Engineer: The target is an HMA domain-containing protein from Cyanophyceae, and the binder is a nanobody.
Target sequence: MVTMTLQLKVPKMACSACVNTIAKAVQSIDPAANVEADPKTKLVKIQTVKPESAIREAIADAGYPAA
Starting nanobody: QVQLVESGGGPVEAGGSLRLSCAASGRTSGIYAMAWFRQAPGKEREFLSVLRWKDGSTSIADSVKGRFTMSRDPAKITVYLQMNGLKPEDTAVYYCAAAIAFIKGLPPDEEAYADWGQGTQVTVSS

Computed backbone of the complex, before any changes:
Amino acid sequence: MVTMTLQLKVPKMACSACVNTIAKAVQSIDPAANVEADPKTKLVKIQTVKPESAIREAIADAGYPAA
Amino acid sequence: QVQLVESGGGPVEAGGSLRLSCAASGRTSGIYAMAWFRQAPGKEREFLSVLRWKDGSTSIADSVKGRFTMSRDPAKITVYLQMNGLKPEDTAVYYCAAAIAFIKGLPPDEEAYADWGQGTQVTVSS
């Protein structure tokens, strides 16, 4: 029930298709996660009940490792 | 993911009205917004309207403003497109789409939507 807000920099995120891939990866481990992304700044905000390490792993496995 | 099923299409006479429905199922808790698009034969897919799920606010493309209205059923993950004053040029396949993330600074193009329905045909006769 405790949600966290993660802010991750994802250098390879350039467009809406990249964002959708990242969001799908996050939501595969936390279906209720909220994802907000800014392709200009490469910043992704994720509200999730899952640990940051799990979120980073999911995003990296999708091809978009966070810095 | 999210499964989207459109319904309510069909033949209609010019000047008539139709109400399209799009029911969402599956992982719906992550839906940020739902939108309607259409594609006429030989043309690119056209954005029509979007509804932001958080507050129910809508935006309508200028080309159909005043004739089309988007709404939702908050008890079910379902959105509607009310189409009035239909013209033969409204003949198209109408698609429902869902966004699963907020994407800052991008226009309401089709790349912003992660999940799409199969479409429902609307045919407006003269």
How does the starting design sit?

Analyst: Every structure and every outcome here is a computational prediction; nothing comes from a binding experiment. Numbering simply runs along each chain. The binder leans mostly on its long CDR3 loop, which lies between a helix and a strand of the target. On the helix side, binder Ile100 rests against target Ala23 and Lys24, and its backbone hydrogen-bonds to Gln27. The backbone of binder Glu111 bonds to Ser16 and Asn20, and Ala114 touches Asn20. On the strand side, the backbones of binder Phe102 and Lys104 pair with target Val35 and Ala37, and Lys104 forms a salt bridge with Asp38. Ile103 contacts Ser16, Val19 and Pro39. From CDR1, the Ser29 side chain bonds to the backbone of Pro31. This design is the first reference.

Engineer: Start with Lys104Pro, in CDR3. What happens?

Analyst: Predicted affinity is lower, so the reference stays. Lys104 pairs with Ala37 through its backbone and reaches Asp38 with its charge. The model finds no dependable placement for Pro104. A likely reason is that proline has no charge to offer Asp38 and a backbone less able to hydrogen-bond.

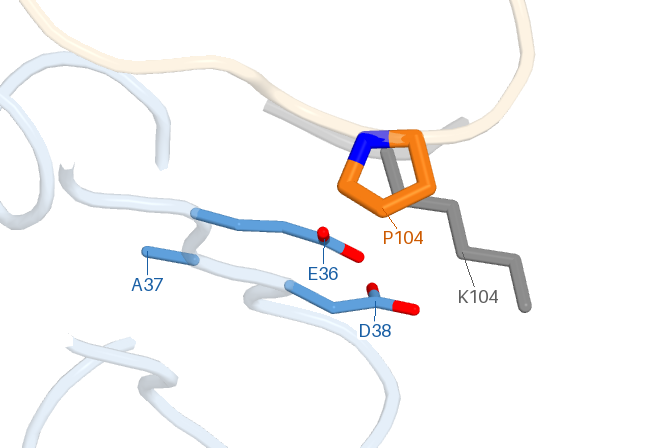
Close-up of Lys104Pro, with the old side chain in gray, the new one in orange and target residues Glu36, Ala37 and Asp38 in blue. The close-ups each come from a single predicted structure, whose polar contacts are dashed; some don't hold up in repeat predictions, and the text doesn't count them.

Engineer: Next, a pair in CDR3: Phe102Trp with Ala114Tyr.

Analyst: This variant is predicted to impair binding and is not kept. In the reference, Phe102 lies against target Glu36 while its backbone pairs with Val35 and Ala37, and Ala114 touches Asn20. Neither new side chain has a trustworthy position in the model. Both replacements add bulk, which may crowd the interface, but the pair cannot say which one matters.

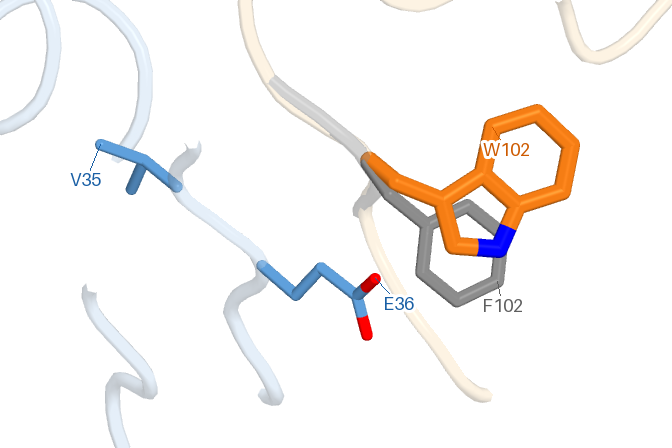
Close-up of Phe102Trp, with the old side chain in gray, the new one in orange and target residues Val35 and Glu36 in blue.

Engineer: What about Lys104Arg together with Ala114Asp?

Analyst: Predicted affinity is much lower, and the reference is unchanged. Arginine keeps the positive charge that faces target Asp38, so charge at 104 does not account for the drop. Asp114 puts a charge where a small, nonpolar alanine met Asn20, which may contribute. With both placements uncertain, the cause stays open.

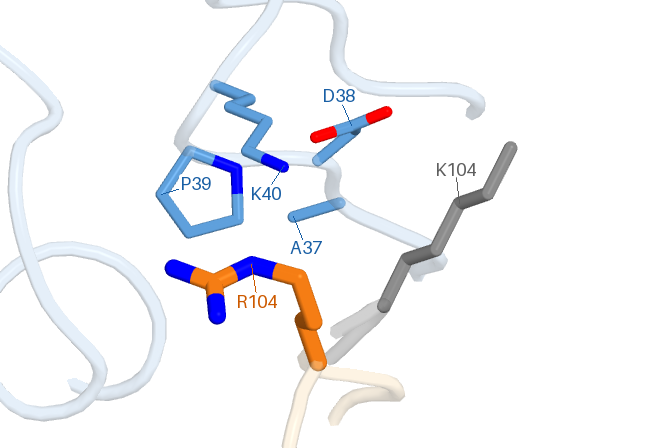
Close-up of Lys104Arg laid onto the earlier design's pose, with the old side chain in gray, the new one in orange and target residues Ala37, Asp38, Pro39 and Lys40 in blue.

Engineer: Now Ser29Leu in CDR1 with Ile100Asp in CDR3.

Analyst: It is predicted to impair binding strongly, so neither replacement goes forward. Ser29 gives up a side chain that bonds to the backbone of target Pro31, and Ile100 gives up a greasy one resting on Ala23 and Lys24. Leucine cannot make the first contact and aspartate is poorly suited to the second, which probably hurts. The two effects are not separated, and the new contacts are not resolved.

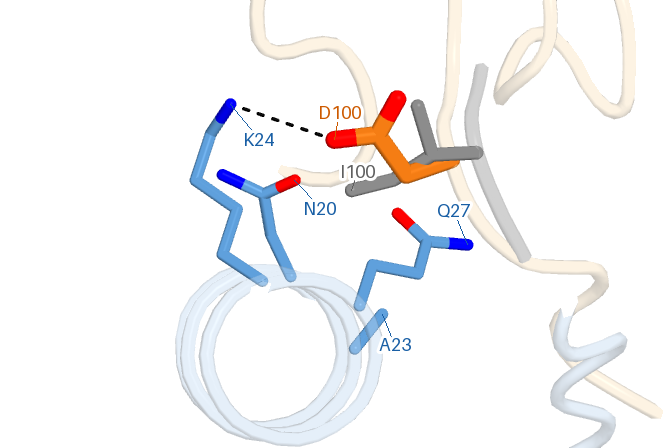
Close-up of Ile100Asp, with the old side chain in gray, the new one in orange and target residues Asn20, Ala23, Lys24 and Gln27 in blue.

Engineer: Try Glu111Ser with Ala114Val, both late in CDR3.

Analyst: Predicted affinity is higher, and this variant becomes the reference. Glu111 used only its backbone, bonding to target Ser16 and Asn20. Ser111 keeps the backbone bond to Asn20 and now bonds to Ser16 with its side chain. Val114 still touches Asn20 and also reaches Lys24, perhaps because it is slightly larger than alanine. The gain belongs to the pair.

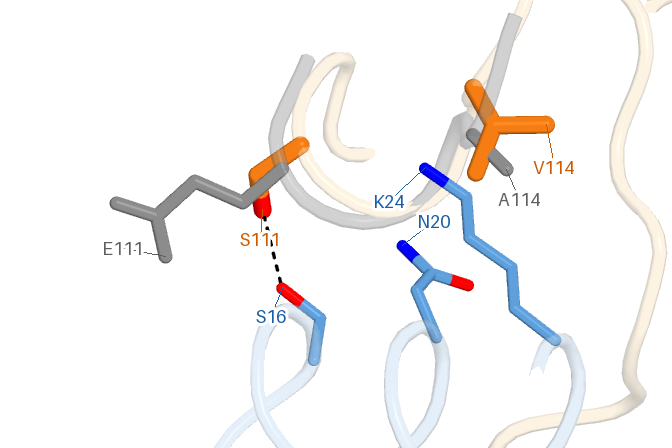
Close-up of Glu111Ser and Ala114Val, with the old side chains in gray, the new ones in orange and target residues Ser16, Asn20 and Lys24 in blue.

Engineer: On that reference, Ile100Gln alone?

Analyst: This one is predicted to impair binding by a large margin; the reference stands. Ile100 covers target Ala23 and Lys24, with a backbone bond to Gln27. Gln100 has no settled position. Since this is the only replacement, the loss traces to residue 100, and the likely reason is that a polar amide is a poor substitute for a greasy side chain here.

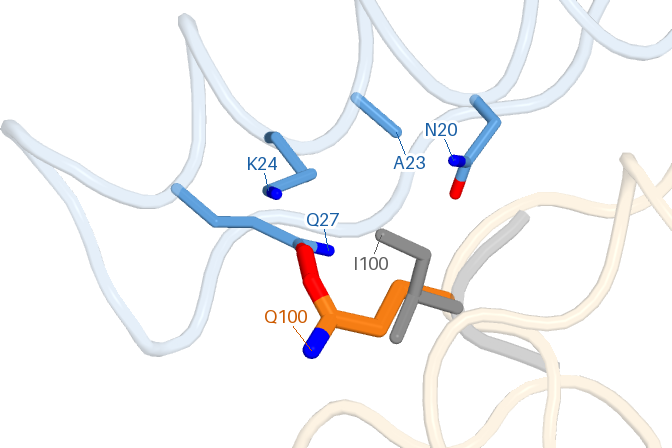
Close-up of Ile100Gln, with the old side chain in gray, the new one in orange and target residues Asn20, Ala23, Lys24 and Gln27 in blue.

Engineer: And Ala112Arg, a large charged residue for a small one?

Analyst: Predicted affinity is higher, and Arg112 is carried forward. The contacts do not explain it: both Ala112 and Arg112 only graze target Ser16 and Asn20. The gain does belong to this replacement, as nothing else changes.

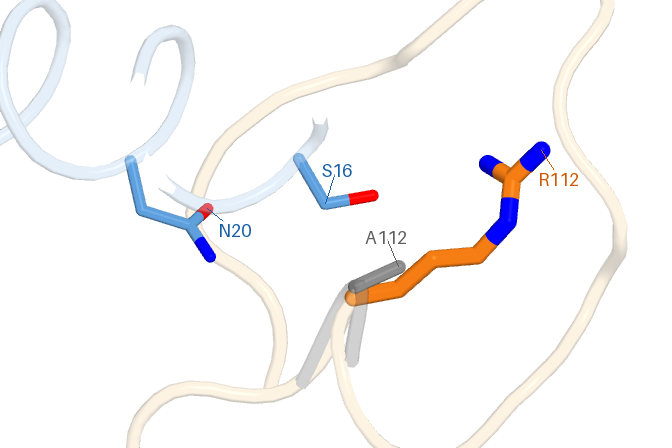
Close-up of Ala112Arg, with the old side chain in gray, the new one in orange and target residues Ser16 and Asn20 in blue.

Engineer: Position 114 again: Val114Tyr, by itself.

Analyst: Predicted affinity is much lower, and Val114 stays. Yet Tyr114 gains contacts, bonding to target Ser16 and to the backbone of Ala17 while touching Asn20. The costs are the contact with Lys24, the backbone bond from binder Gly30 to Gln27, and the one from Ser111 to Asn20, though Ser111 picks up a backbone bond to Ser16. The bulky ring probably disturbs its neighbors more than its own bonds repay.

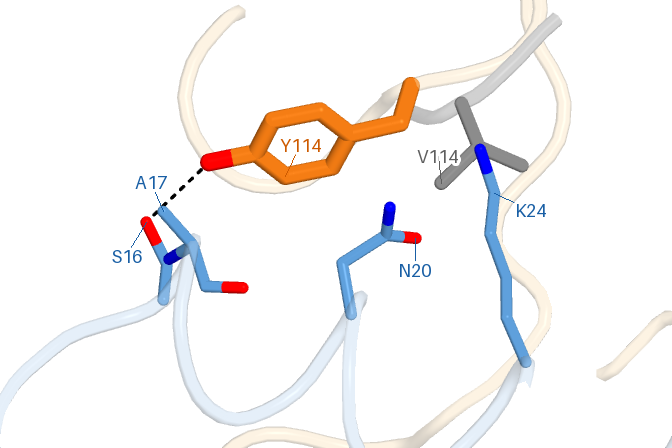
Close-up of Val114Tyr, with the old side chain in gray, the new one in orange and target residues Ser16, Ala17, Asn20 and Lys24 in blue.

Engineer: Asp55Glu in CDR2 with Phe102Ala in CDR3?

Analyst: The pair is predicted to improve binding and becomes the reference. Residue 55 has no lasting target contact before or after. Ala102 keeps what Phe102 had: backbone pairing with target Val35 and Ala37, and contact with Glu36. So the large ring seems unnecessary for those contacts, but they do not show where the gain comes from.

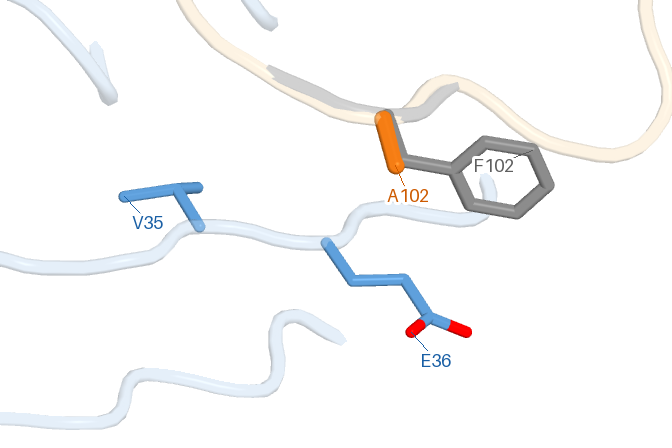
Close-up of Phe102Ala, with the old side chain in gray, the new one in orange and target residues Val35 and Glu36 in blue.

Engineer: Suppose phenylalanine returns, as Ala102Phe, alongside Ser29Met.

Analyst: Binding is predicted to be strongly impaired, so Ala102 and Ser29 remain. Ser29 now touches target Ala32 as well as bonding to the backbone of Pro31, and methionine's side chain cannot replace that bond well. The model is unsure where Met29 and Phe102 go, and the loss cannot be divided between them.

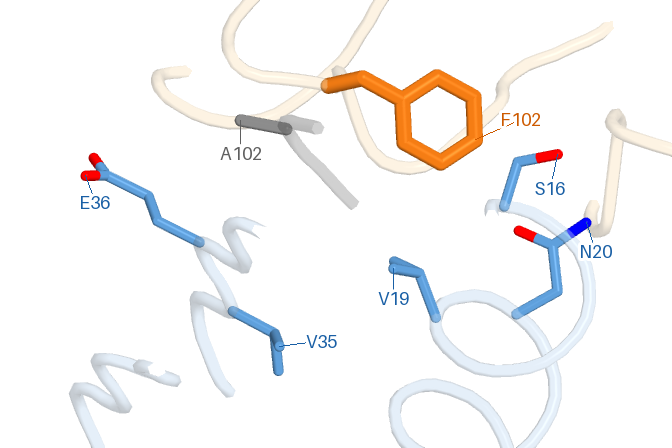
Close-up of Ala102Phe, with the old side chain in gray, the new one in orange and target residues Ser16, Val19, Asn20, Val35 and Glu36 in blue.

Engineer: A fourfold variant: Ser29Ile, Gly30Leu, Ala102Leu and Lys104Phe.

Analyst: Predicted affinity is much lower, and none of the four is kept. Ile29 loses the bond to target Pro31 but still touches Ala32. Leu30 loses its backbone bonds to Gln27 and Pro31, though it touches both. Leu102 keeps the contacts of Ala102. Lys104, whose salt bridge in this reference is with Glu36, becomes a Phe104 that keeps the backbone pairing with Ala37 but has no charge for the acid. Lost polar contacts are a plausible cause, shared among several positions.

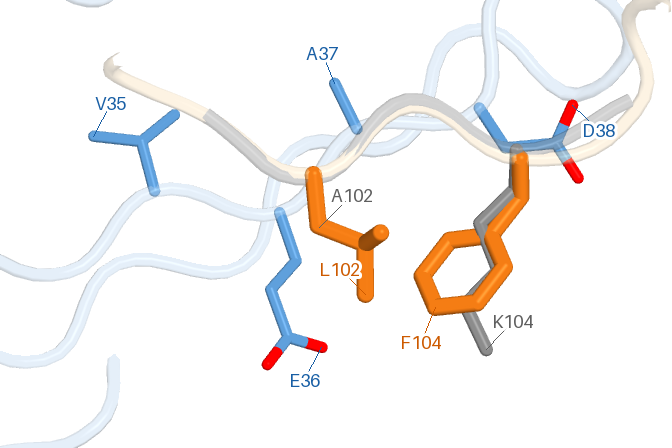
Close-up of Lys104Phe and Ala102Leu, with the old side chains in gray, the new ones in orange and target residues Val35, Glu36, Ala37 and Asp38 in blue.

Engineer: Lys104Trp on its own, then.

Analyst: It is predicted to impair binding greatly, and Lys104 stays. Trp104 keeps the backbone pairing with target Ala37 and the contact with Asp38, but loses Glu36 and its salt bridge. A new bond from binder Ser111 to Ser16 does not make up for it. The likely reason is that a large, uncharged ring answers the acidic Glu36 poorly.

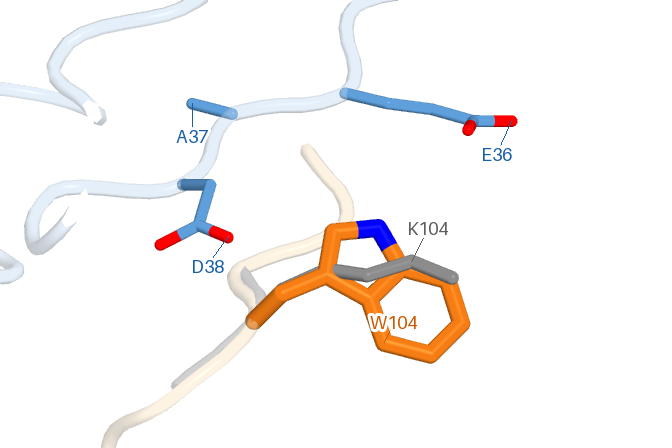
Close-up of Lys104Trp, with the old side chain in gray, the new one in orange and target residues Glu36, Ala37 and Asp38 in blue.

Engineer: Another set of four: Trp53Leu in CDR2, with Lys104His, Pro107Ala and Ser111Asp in CDR3.

Analyst: Predicted affinity is higher, and all four enter the reference. His104 trades the salt bridge for a hydrogen bond to target Glu36, keeping the pairing with Ala37 and the contact with Asp38. Asp111 keeps the backbone bond to Asn20. Residues 53 and 107 have no lasting target contact in either design. Elsewhere, binder Lys54 gains a bond to Asn34 and Asp109 one to Ser16. These added polar contacts may help, but no single replacement can claim the gain.

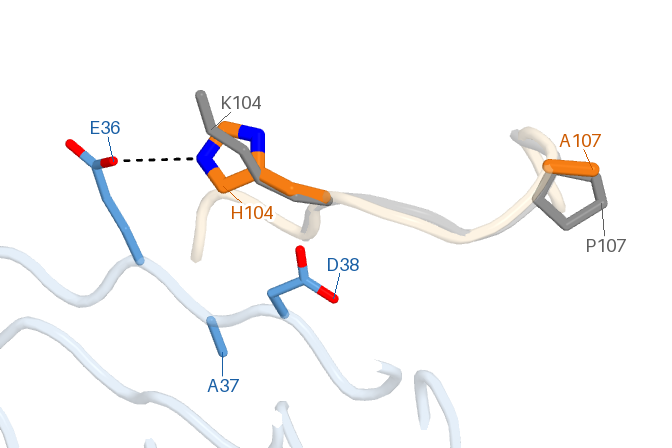
Close-up of Lys104His and Pro107Ala, with the old side chains in gray, the new ones in orange and target residues Glu36, Ala37 and Asp38 in blue.

Engineer: Does Ile100Val with Asp109Tyr change anything?

Analyst: Yes: predicted affinity is much lower, and the reference holds. Valine is still greasy but shorter than isoleucine, so it may cover target Ala23 and Lys24 less well. Tyrosine replaces the aspartate that bonds to Ser16. Neither new residue is placed with confidence, and the blame cannot be split.

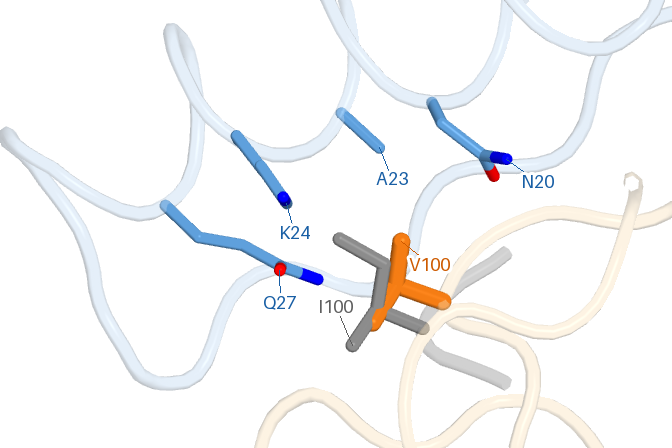
Close-up of Ile100Val, with the old side chain in gray, the new one in orange and target residues Asn20, Ala23, Lys24 and Gln27 in blue.

Engineer: Consider Ala101Trp with Arg112Ser.

Analyst: The variant is predicted to impair binding severely, so both replacements are dropped. Ala101 is a small residue against target Val35, and tryptophan may simply be too large there. Arg112 has only glancing contact with Ser16 and Asn20, so its part is harder to read. The modelled positions of both newcomers are unreliable.

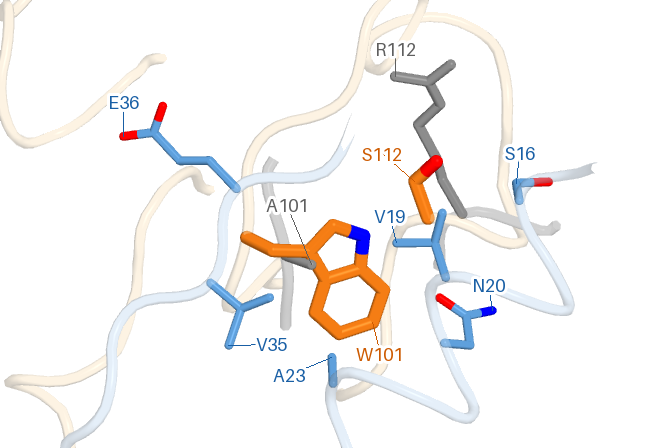
Close-up of Ala101Trp and Arg112Ser, with the old side chains in gray, the new ones in orange and target residues Ser16, Val19, Asn20, Ala23, Val35 and Glu36 in blue.

Engineer: Now Gly30Ile, Ile100Val, His104Phe and Leu106Glu together.

Analyst: Predicted affinity falls far below the reference, which stays as it is. At stake are Gly30's backbone bonds to target Gln27 and Pro31, Ile100's cover of Ala23 and Lys24, His104's bond to Glu36, and Leu106's contact with Cys15 and Pro39. Phenylalanine cannot make that bond, and glutamate puts a charge in a greasy contact, so losses there are plausible. The new arrangement is too uncertain to rank the four.

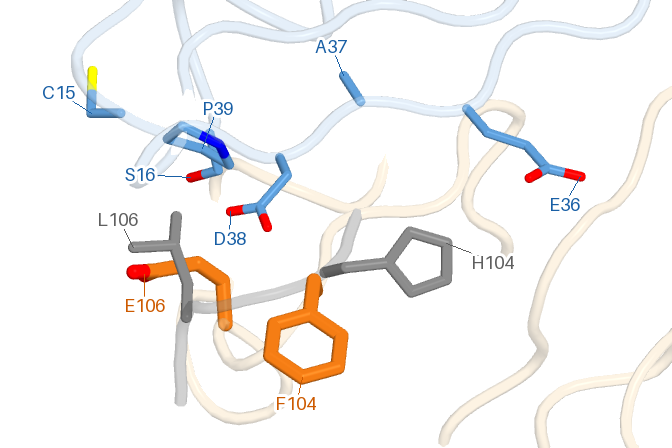
Close-up of His104Phe and Leu106Glu, with the old side chains in gray, the new ones in orange and target residues Cys15, Ser16, Glu36, Ala37, Asp38 and Pro39 in blue.

Engineer: And His104Lys with Arg112Ala, which restores two earlier residues?

Analyst: Binding is predicted to be much impaired, and His104 and Arg112 stay. Lys104 keeps the pairing with target Ala37 and the contact with Asp38 but loses the bond to Glu36. Ala112 grazes the same residues as Arg112. Farther off, binder Ser29 loses Ala32, Gly30 its pairing with Pro31, and Leu106 its contact with Cys15. Lysine's charge should suit the acids, so the direct contacts alone do not explain so large a drop.

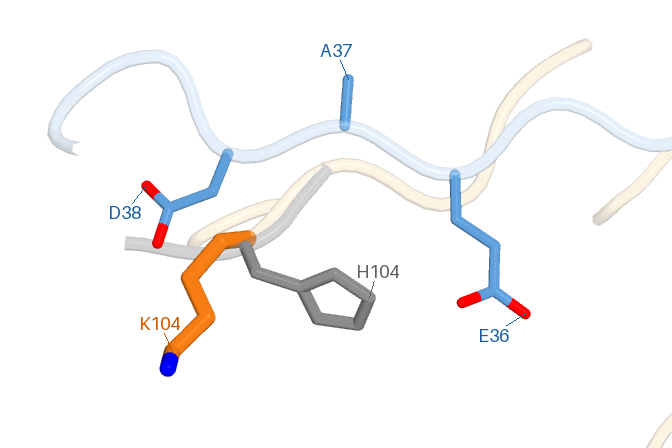
Close-up of His104Lys, with the old side chain in gray, the new one in orange and target residues Glu36, Ala37 and Asp38 in blue.

Engineer: Which design stands at the end?

Analyst: The one that took in Trp53Leu, Lys104His, Pro107Ala and Ser111Asp, on top of Asp55Glu, Phe102Ala, Ala112Arg and Ala114Val. Its predicted affinity is much higher than the starting design's, and its modelled interface is confident.
Final nanobody: QVQLVESGGGPVEAGGSLRLSCAASGRTSGIYAMAWFRQAPGKEREFLSVLRLKEGSTSIADSVKGRFTMSRDPAKITVYLQMNGLKPEDTAVYYCAAAIAAIHGLAPDEDRYVDWGQGTQVTVSS

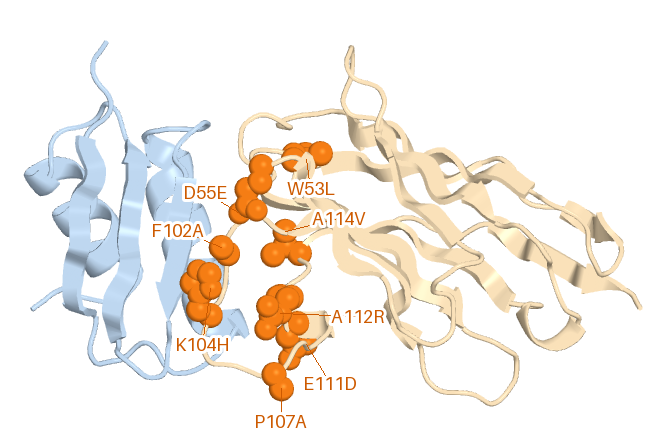
The whole final complex, with the target in pale blue, the binder in pale orange and the side chains that differ from the start as orange spheres.

Engineer: So what does this target want from a binder?

Analyst: The predictions favor a CDR3 that is greasy toward the helix and polar toward the strand's acids. Position 100 wants isoleucine against target Ala23 and Lys24: glutamine fails alone, and aspartate and valine fail in company. Position 104 wants a side chain that can answer Glu36 while its backbone pairs with Ala37. Histidine sits in the best design, lysine serves earlier ones, and proline and tryptophan each fail alone.

Small residues look best at 101 and 102, where the larger ones tried all lose, though always in combination. At 114, valine suits the spot by Asn20 and Lys24, and tyrosine alone is harmful despite its extra bonds. Arginine at 112 helps by itself, for reasons the contacts do not show. Position 111 accepts serine or aspartate while its backbone holds Asn20.

With less certainty, since their replacements were only tested in groups, keep Ser29 and Gly30 for the Gln27 to Ala32 stretch, Leu106 near Cys15 and Pro39, and Asp109 for Ser16. Above all, avoid polar residues at 100 and bulky rings at 104 or 114, and do not judge a replacement by the number of bonds it gains.